# Fitting a minibinder to a DUF559 protein

The target is a DUF559 domain-containing protein from Nostocales, possibly just one domain of it, and the binder is a helical minibinder of 85 residues.

Target: MYEWGGVYFRSKAEIKIAEELDNKGVLFFANSRGRIGRQGSPVSDASGWLTGRIEVDFLVFYRGKSMVLEVDGNHHQESLQIARDYVRDRVLLREGIPTARFAAKECFEQPENVVIEFLNMFLV

Starting design: MSEIIRRAAAKYDRALDQALENPSNADLILSAVLDFLDKLVEFQVRRILRESGDRRAARRLRRDARRFRRRMEREFRRAMREAAS

Predicted starting complex, target first:
């Protein structure tokens, strides 16, 4: 675990992204936990019914829109992890919150490029 | 302690601006900023207890944070109601 700004991160790649978002003055919340959909009930899929809680690497607000940036550390080789990631992405998308996923290596080596690409998606 | 409140207040101000720009984000933004405050408080409480064992200072921080949290939430909701009228 790595500490930055009073928040713990699982990787240095995530810290690189946090620093870039902060440098650009973009409103973001790292490791954000929230309930998506209404009070967690009939917006139903497995993750919405089971917990009512979803945690994301970066919840970013820019130009009146919201989007999630996820830093992926590995291939999606495990079936259960892949399924949970896809369910989470669909739940968020149903609520109007798309997810952009970036490889951890890319985030660590070229964090400014990642953030620029990510923020440009808000302009589409 | 004062620094934690200052950092949360700065993020809150930007959060309010974004919520006013798109009110459909208001509930999500408020949830995110309150979660951020909770994390900062817990981080600092852990640091106080680890470095000094000063339970009184930790209790004061939690108390001050709860008051700030309630005020932030009330002010945010008031601002959103006023913008909707």

Every structure here is a prediction, and every verdict on binding is inferred from those predictions, with nothing measured.

The binder lays two helices against a site built largely of strands and loops. From helix 1, K11 and Q18 rest on the target's L27 and hydrogen-bond to the backbone of its F28 and G64, respectively. Helix 2 starts with N25, L28 and I29 around the target's F61, continues with A32, V33 and F36 on its F29, and reaches its E3, G6 and Y8 with F43.

Each mutant is made from the working design, the best so far, and compared with it.

## 1. A15->F + I29->L

This pair is expected to hurt binding badly. On helix 1, A15 only grazes the target's L27, whereas phenylalanine reaches its F29 and F61. Leucine at 29 also touches more of the target, but the binder's Q18 loses its hydrogen bond to the target's G64. The added bulk may shift how the helices sit.

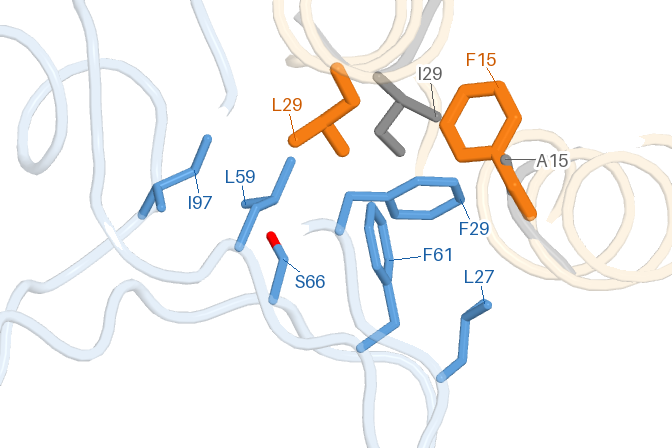
A15->F and I29->L near the target's L27, F29, L59 and F61, with the old binder laid onto the new pose, old side chains gray, new ones orange and target residues blue. Here and below, any dashes link polar atoms that lie close in one sampled model; a bond that most other predictions lack is treated as absent in the text.

## 2. K39->L + R46->K

Predicted binding stays about the same. Leucine cannot make the hydrogen bond from K39 to the target's N31 backbone, and lysine at 46 gives up a faint touch on the target's Y8. Neither helix 2 contact seems essential.

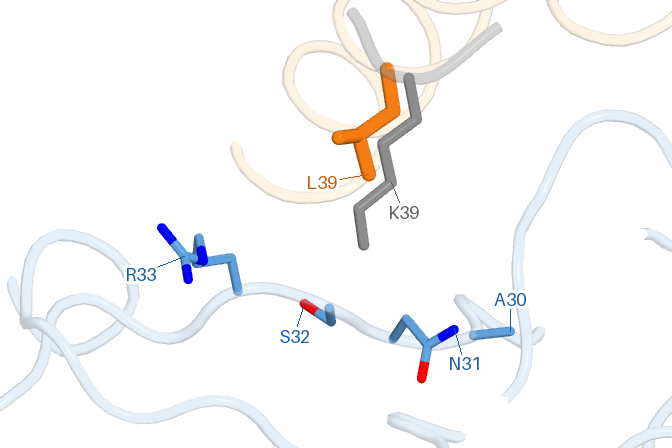
K39->L beside the target's A30, N31, S32 and R33.

## 3. N25->A + F43->A

The two alanines are expected to hurt. Position 25 loses both its packing on the target's F61 and its hydrogen bond to G64, while 43 keeps only a trace of contact with the target's Y8. Helix 2 gives up contacts at two distant points, and either loss could be responsible.

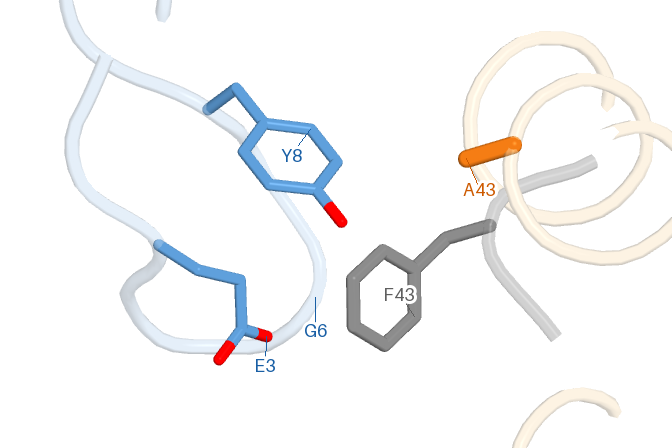
F43->A by the target's E3, G6 and Y8.

## 4. F36->H + F43->Y

Little should change in binding. Histidine still lies on the target's F29, and tyrosine covers its E3, G6 and Y8 as phenylalanine does. Both positions seem to accept a more polar ring.

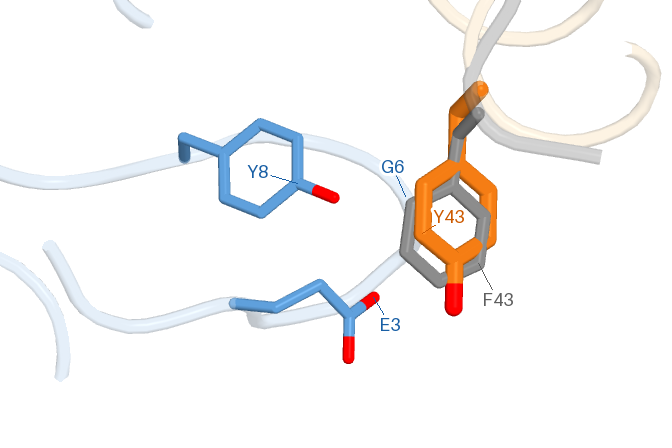
F43->Y with the target's E3, G6 and Y8.

## 5. I29->K + D35->F

A large loss of binding is expected. The model finds no reliable placement for this mutant, so there are no new contacts to read. Plausibly, lysine's charge is unwelcome where I29 meets the target's F61, or phenylalanine is a poor replacement for an acid beside the target's R33.

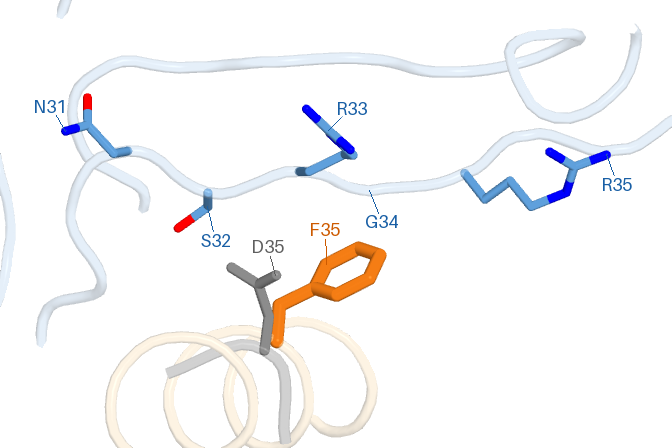
D35->F near the target's S32, R33 and R35.

## 6. Q18->L + F43->W

These substitutions are expected to hurt considerably. Leucine at 18 stays on the target's F61 but leaves its L27 and cannot hydrogen-bond to its G64. The binder's nearby E21 and N25 lose packing too. Tryptophan keeps the same partners as F43, so the visible damage is around 18, though the larger ring may share the blame.

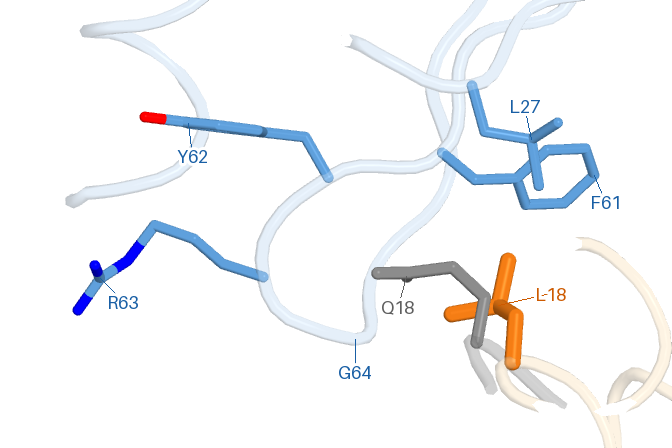
Q18->L among the target's L27, F61 and G64.

## 7. L28->F + A32->P

Binding is expected to suffer heavily, and the complex can no longer be modelled with confidence. L28 normally nestles among the target's I36, L59, F61 and I97, where a ring may not fit. Proline at 32 probably distorts helix 2 just where it crosses the target's F29.

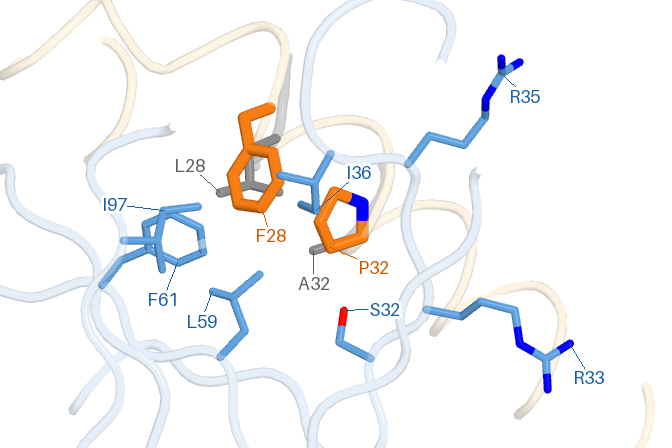
L28->F and A32->P near the target's I36, L59, F61 and I97, with the mutant laid onto the earlier design's pose.

## 8. I29->W + F43->W

Two tryptophans are expected to hurt a great deal. The one at 29 stays on the target's F61 and adds a hydrogen bond to its S66, but the one at 43 loses the target's Y8. Helix 1 also sheds contacts at Q18 and E21, suggesting that the big rings disturb the fit.

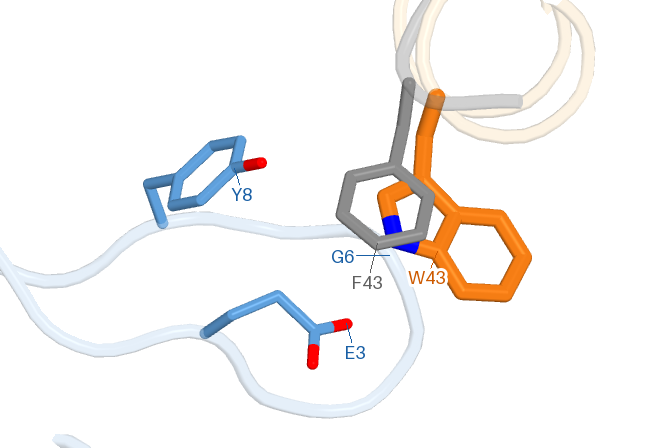
F43->W next to the target's E3, G6 and Y8.

## 9. Q18->L + N25->S

Predicted binding falls sharply. Both original amides hydrogen-bond to the target's G64 backbone, and neither replacement does. Leucine keeps only the target's F61, and serine finds no lasting partner. This loop appears to need a polar side chain long enough to reach it.

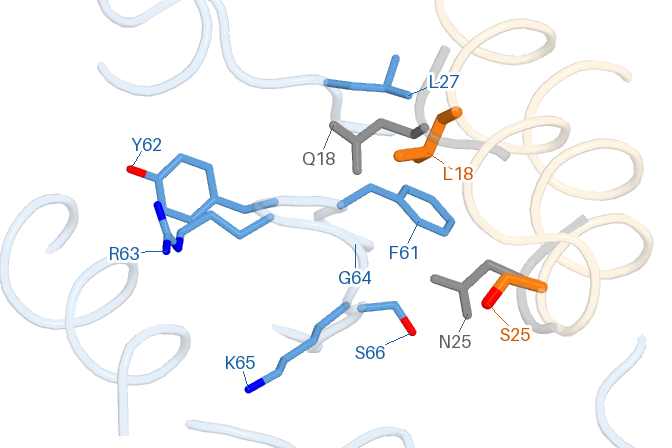
Q18->L and N25->S around the target's L27, F61, G64 and S66.

## 10. N25->S + F43->M

This combination is expected to hurt. Methionine preserves the contacts with the target's E3, G6 and Y8, but serine merely brushes its F61 and S66. The binder again loses both hydrogen bonds to the target's G64, which makes the short side chain at 25 the likelier cause.

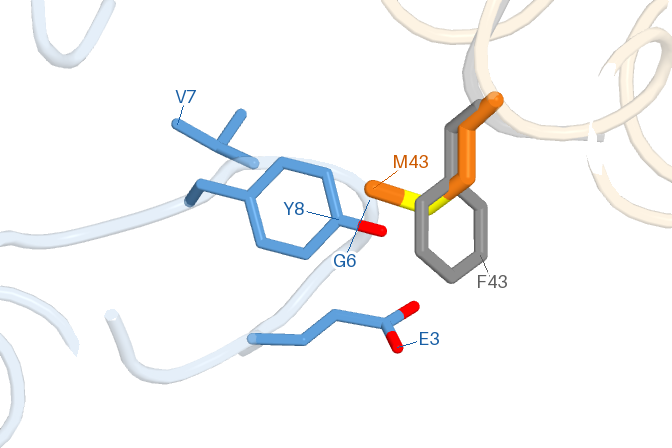
F43->M alongside the target's E3, G6, V7 and Y8.

## 11. K11->W + E21->W

The expected effect is weaker binding. On helix 1, W11 keeps the contacts of K11 and adds packing on the target's F28, while W21 adds a hydrogen bond to the target's R63 backbone. The binder's L28 slips off the target's I97, but otherwise the contacts do little to explain the decline.

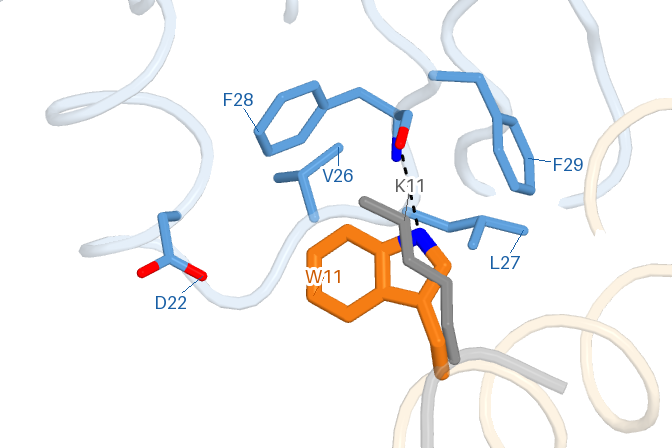
K11->W against the target's L27, F28 and F29.

## 12. I29->V + F43->K

No real change in binding is expected. Valine, branched like isoleucine, still meets the target's F61. Lysine at 43 lies along the target's G6 and Y8, hydrogen-bonds to the G6 backbone and forms a salt bridge with E3. These polar contacts may make up for the missing ring.

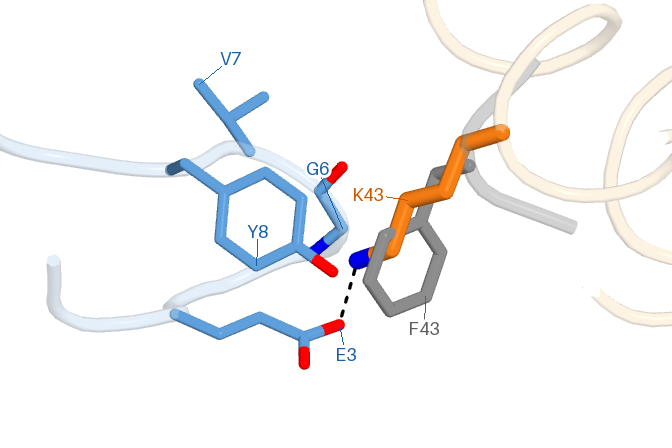
F43->K with the target's E3, G6 and Y8.

## 13. R14->F + L40->I

The prediction is roughly a draw. Phenylalanine turns a glancing helix 1 contact with the target's G25, V26 and L27 into real packing. Meanwhile, isoleucine at 40 eases off the target's G6, and the binder's Q18 loses the target's F61 and G64. Gains and losses may cancel.

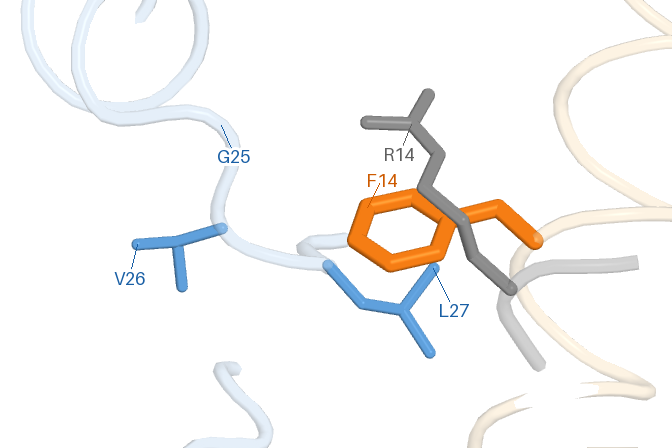
R14->F over the target's G25, V26 and L27.

## 14. N25->Q + K39->Q

The two glutamines are expected to help, and this mutant becomes the working design. Q25 keeps the packing on the target's F61 and the hydrogen bond to its G64, although the binder's Q18 and E21 let go of that loop. Q39 packs on the target's V7 and hydrogen-bonds to the backbone of both A30 and N31, where lysine reaches only N31.

An amide can both donate and accept hydrogen bonds, which may suit this exposed backbone. Still, neither substitution is tested alone.

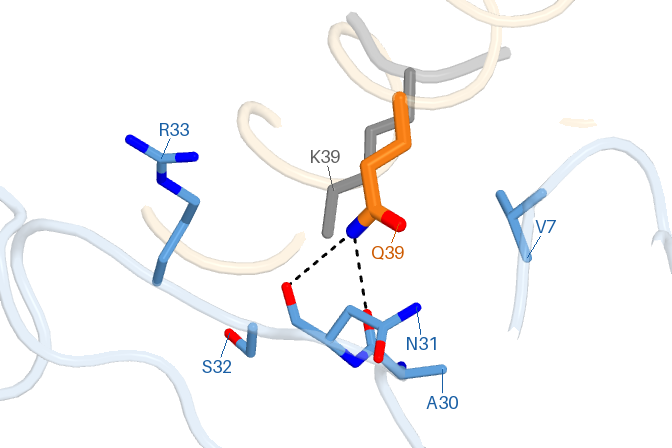
K39->Q near the target's V7, A30 and N31.

## 15. F36->H + F43->Y

On the new working design, this pair again leaves predicted binding about level. Histidine keeps the target's F29 but misses its V7, which F36 now touches. Tyrosine retains the target's E3, G6 and Y8, and the binder's S31 picks up a hydrogen bond to the target's R35 backbone.

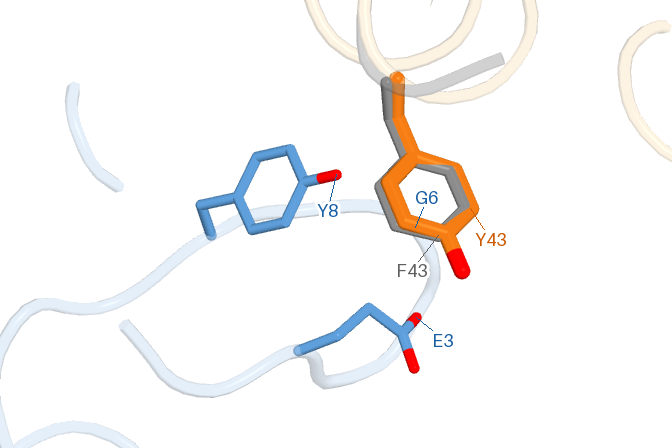
F43->Y beside the target's E3, G6 and Y8.

## 16. S31->D + F43->Y

This pairing is expected to help, and both substitutions join the working design. On helix 2, S31 hardly reaches the target's R35, whereas aspartate forms a salt bridge with its R38. Tyrosine keeps the same partners as before, while the binder's L40 gains the target's V7 and its R50 hydrogen-bonds to the target's Y8.

The new charge pair is a tempting explanation, since F43->Y brings no gain when paired with F36->H, but S31->D is never tried by itself.

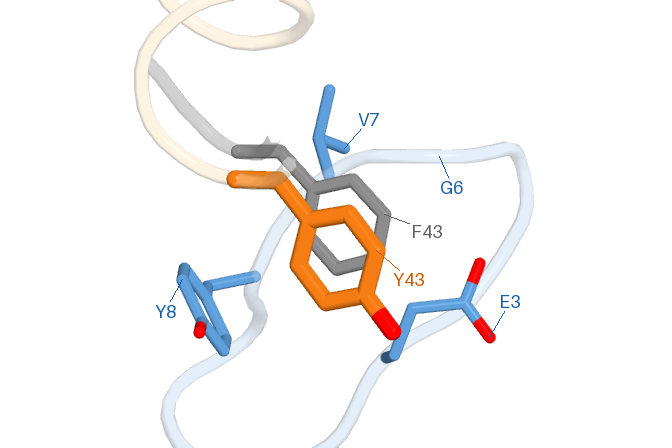
F43->Y by the target's E3, G6, V7 and Y8.

## 17. R7->L + R46->W

Binding is expected to hold steady. Leucine draws back from the target's G5 and G6, and tryptophan takes over the packing of R46 on the target's Y8. The binder's R50 loses its hydrogen bond to that tyrosine, so these outlying contacts seem fairly forgiving.

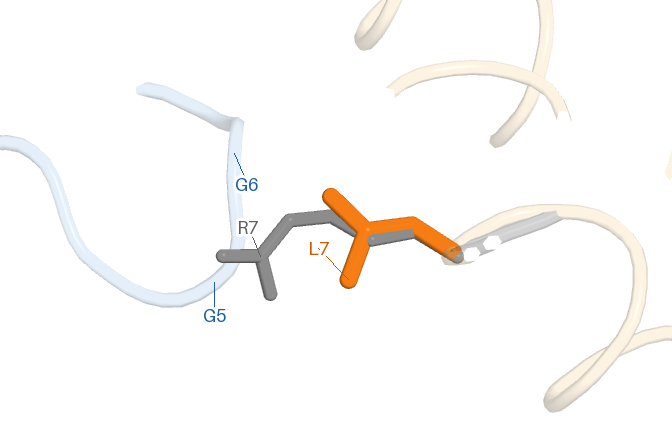
R7->L near the target's G5 and G6.

## 18. R14->W + Y43->H

Together, these are expected to hurt. Tryptophan adds packing on the target's V26 but drops the hydrogen bond R14 now makes to its G25 backbone. The smaller histidine no longer reaches the target's E3. The binder's Q39 and L40 also leave the target's V7, and R46 leaves its Y8, suggesting that this end of helix 2 loosens.

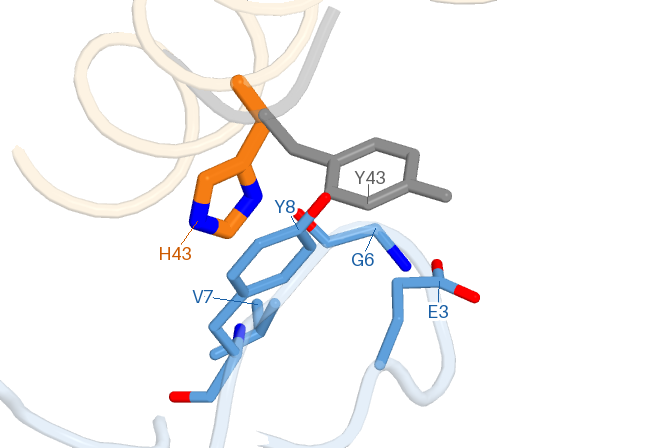
Y43->H with the target's E3, G6, V7 and Y8.

## 19. R7->K + Y43->H

Predicted binding declines. Lysine only skims the target's G5 and G6, and histidine holds just its Y8. The binder's L40 and R50 lose contacts as well. Since R7->L pulls back similarly without evident cost, histidine at 43, shared with the previous mutant, is the stronger suspect.

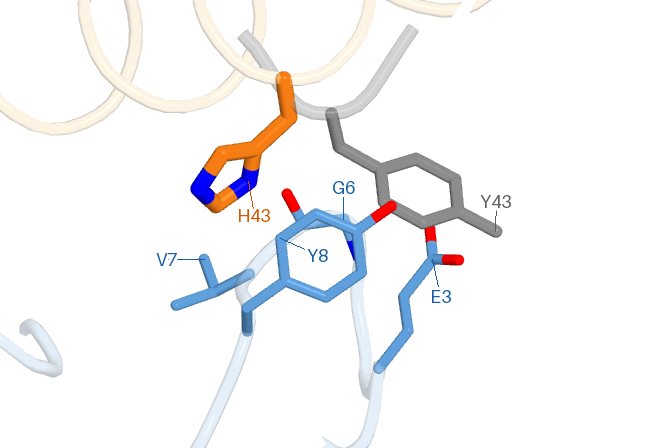
Y43->H next to the target's E3, G6, V7 and Y8.

## What this target wants

The best design is mutant 16, carrying N25->Q + S31->D + K39->Q + F43->Y. Its interface is confidently modelled, and it is expected to bind far better than the starting design.

Final design: MSEIIRRAAAKYDRALDQALENPSQADLILDAVLDFLDQLVEYQVRRILRESGDRRAARRLRRDARRFRRRMEREFRRAMREAAS

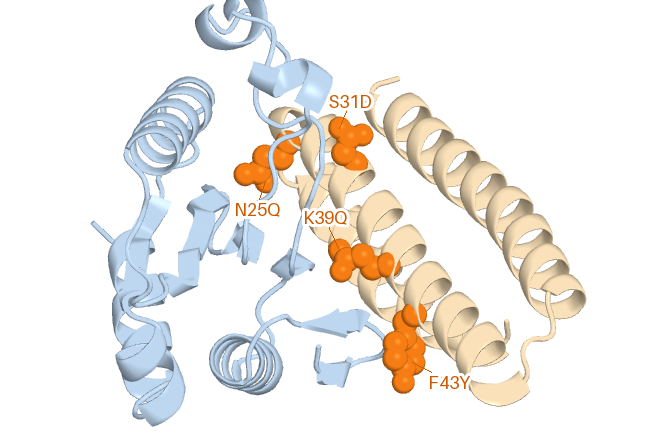
The whole final complex, with the target pale blue, the binder pale orange and side chains that differ from the start as orange spheres.

The predictions favor a compact hydrophobic center on helix 2: leucine at 28 and isoleucine or valine at 29 against the target's F61, then A32, V33 and a ring at 36 over its F29. On helix 1, they favor keeping K11 and Q18 across the target's L27.

Around that center, they favor polar side chains with enough reach: glutamine at 25 by the target's F61 and G64, glutamine at 39 for its A30 and N31 backbone, and aspartate at 31 facing its R38. Position 43 does well spanning the target's E3, G6 and Y8, with tyrosine in the best design and phenylalanine or lysine also tolerated.

Because substitutions come in pairs, the warnings are inferences too. The predictions argue against extra bulk near the target's F61, lysine at 29, proline at 32, leucine at 18, short side chains at 25, and alanine, histidine or tryptophan at 43. Adding contacts with a large aromatic side chain does not, by itself, promise better predicted binding.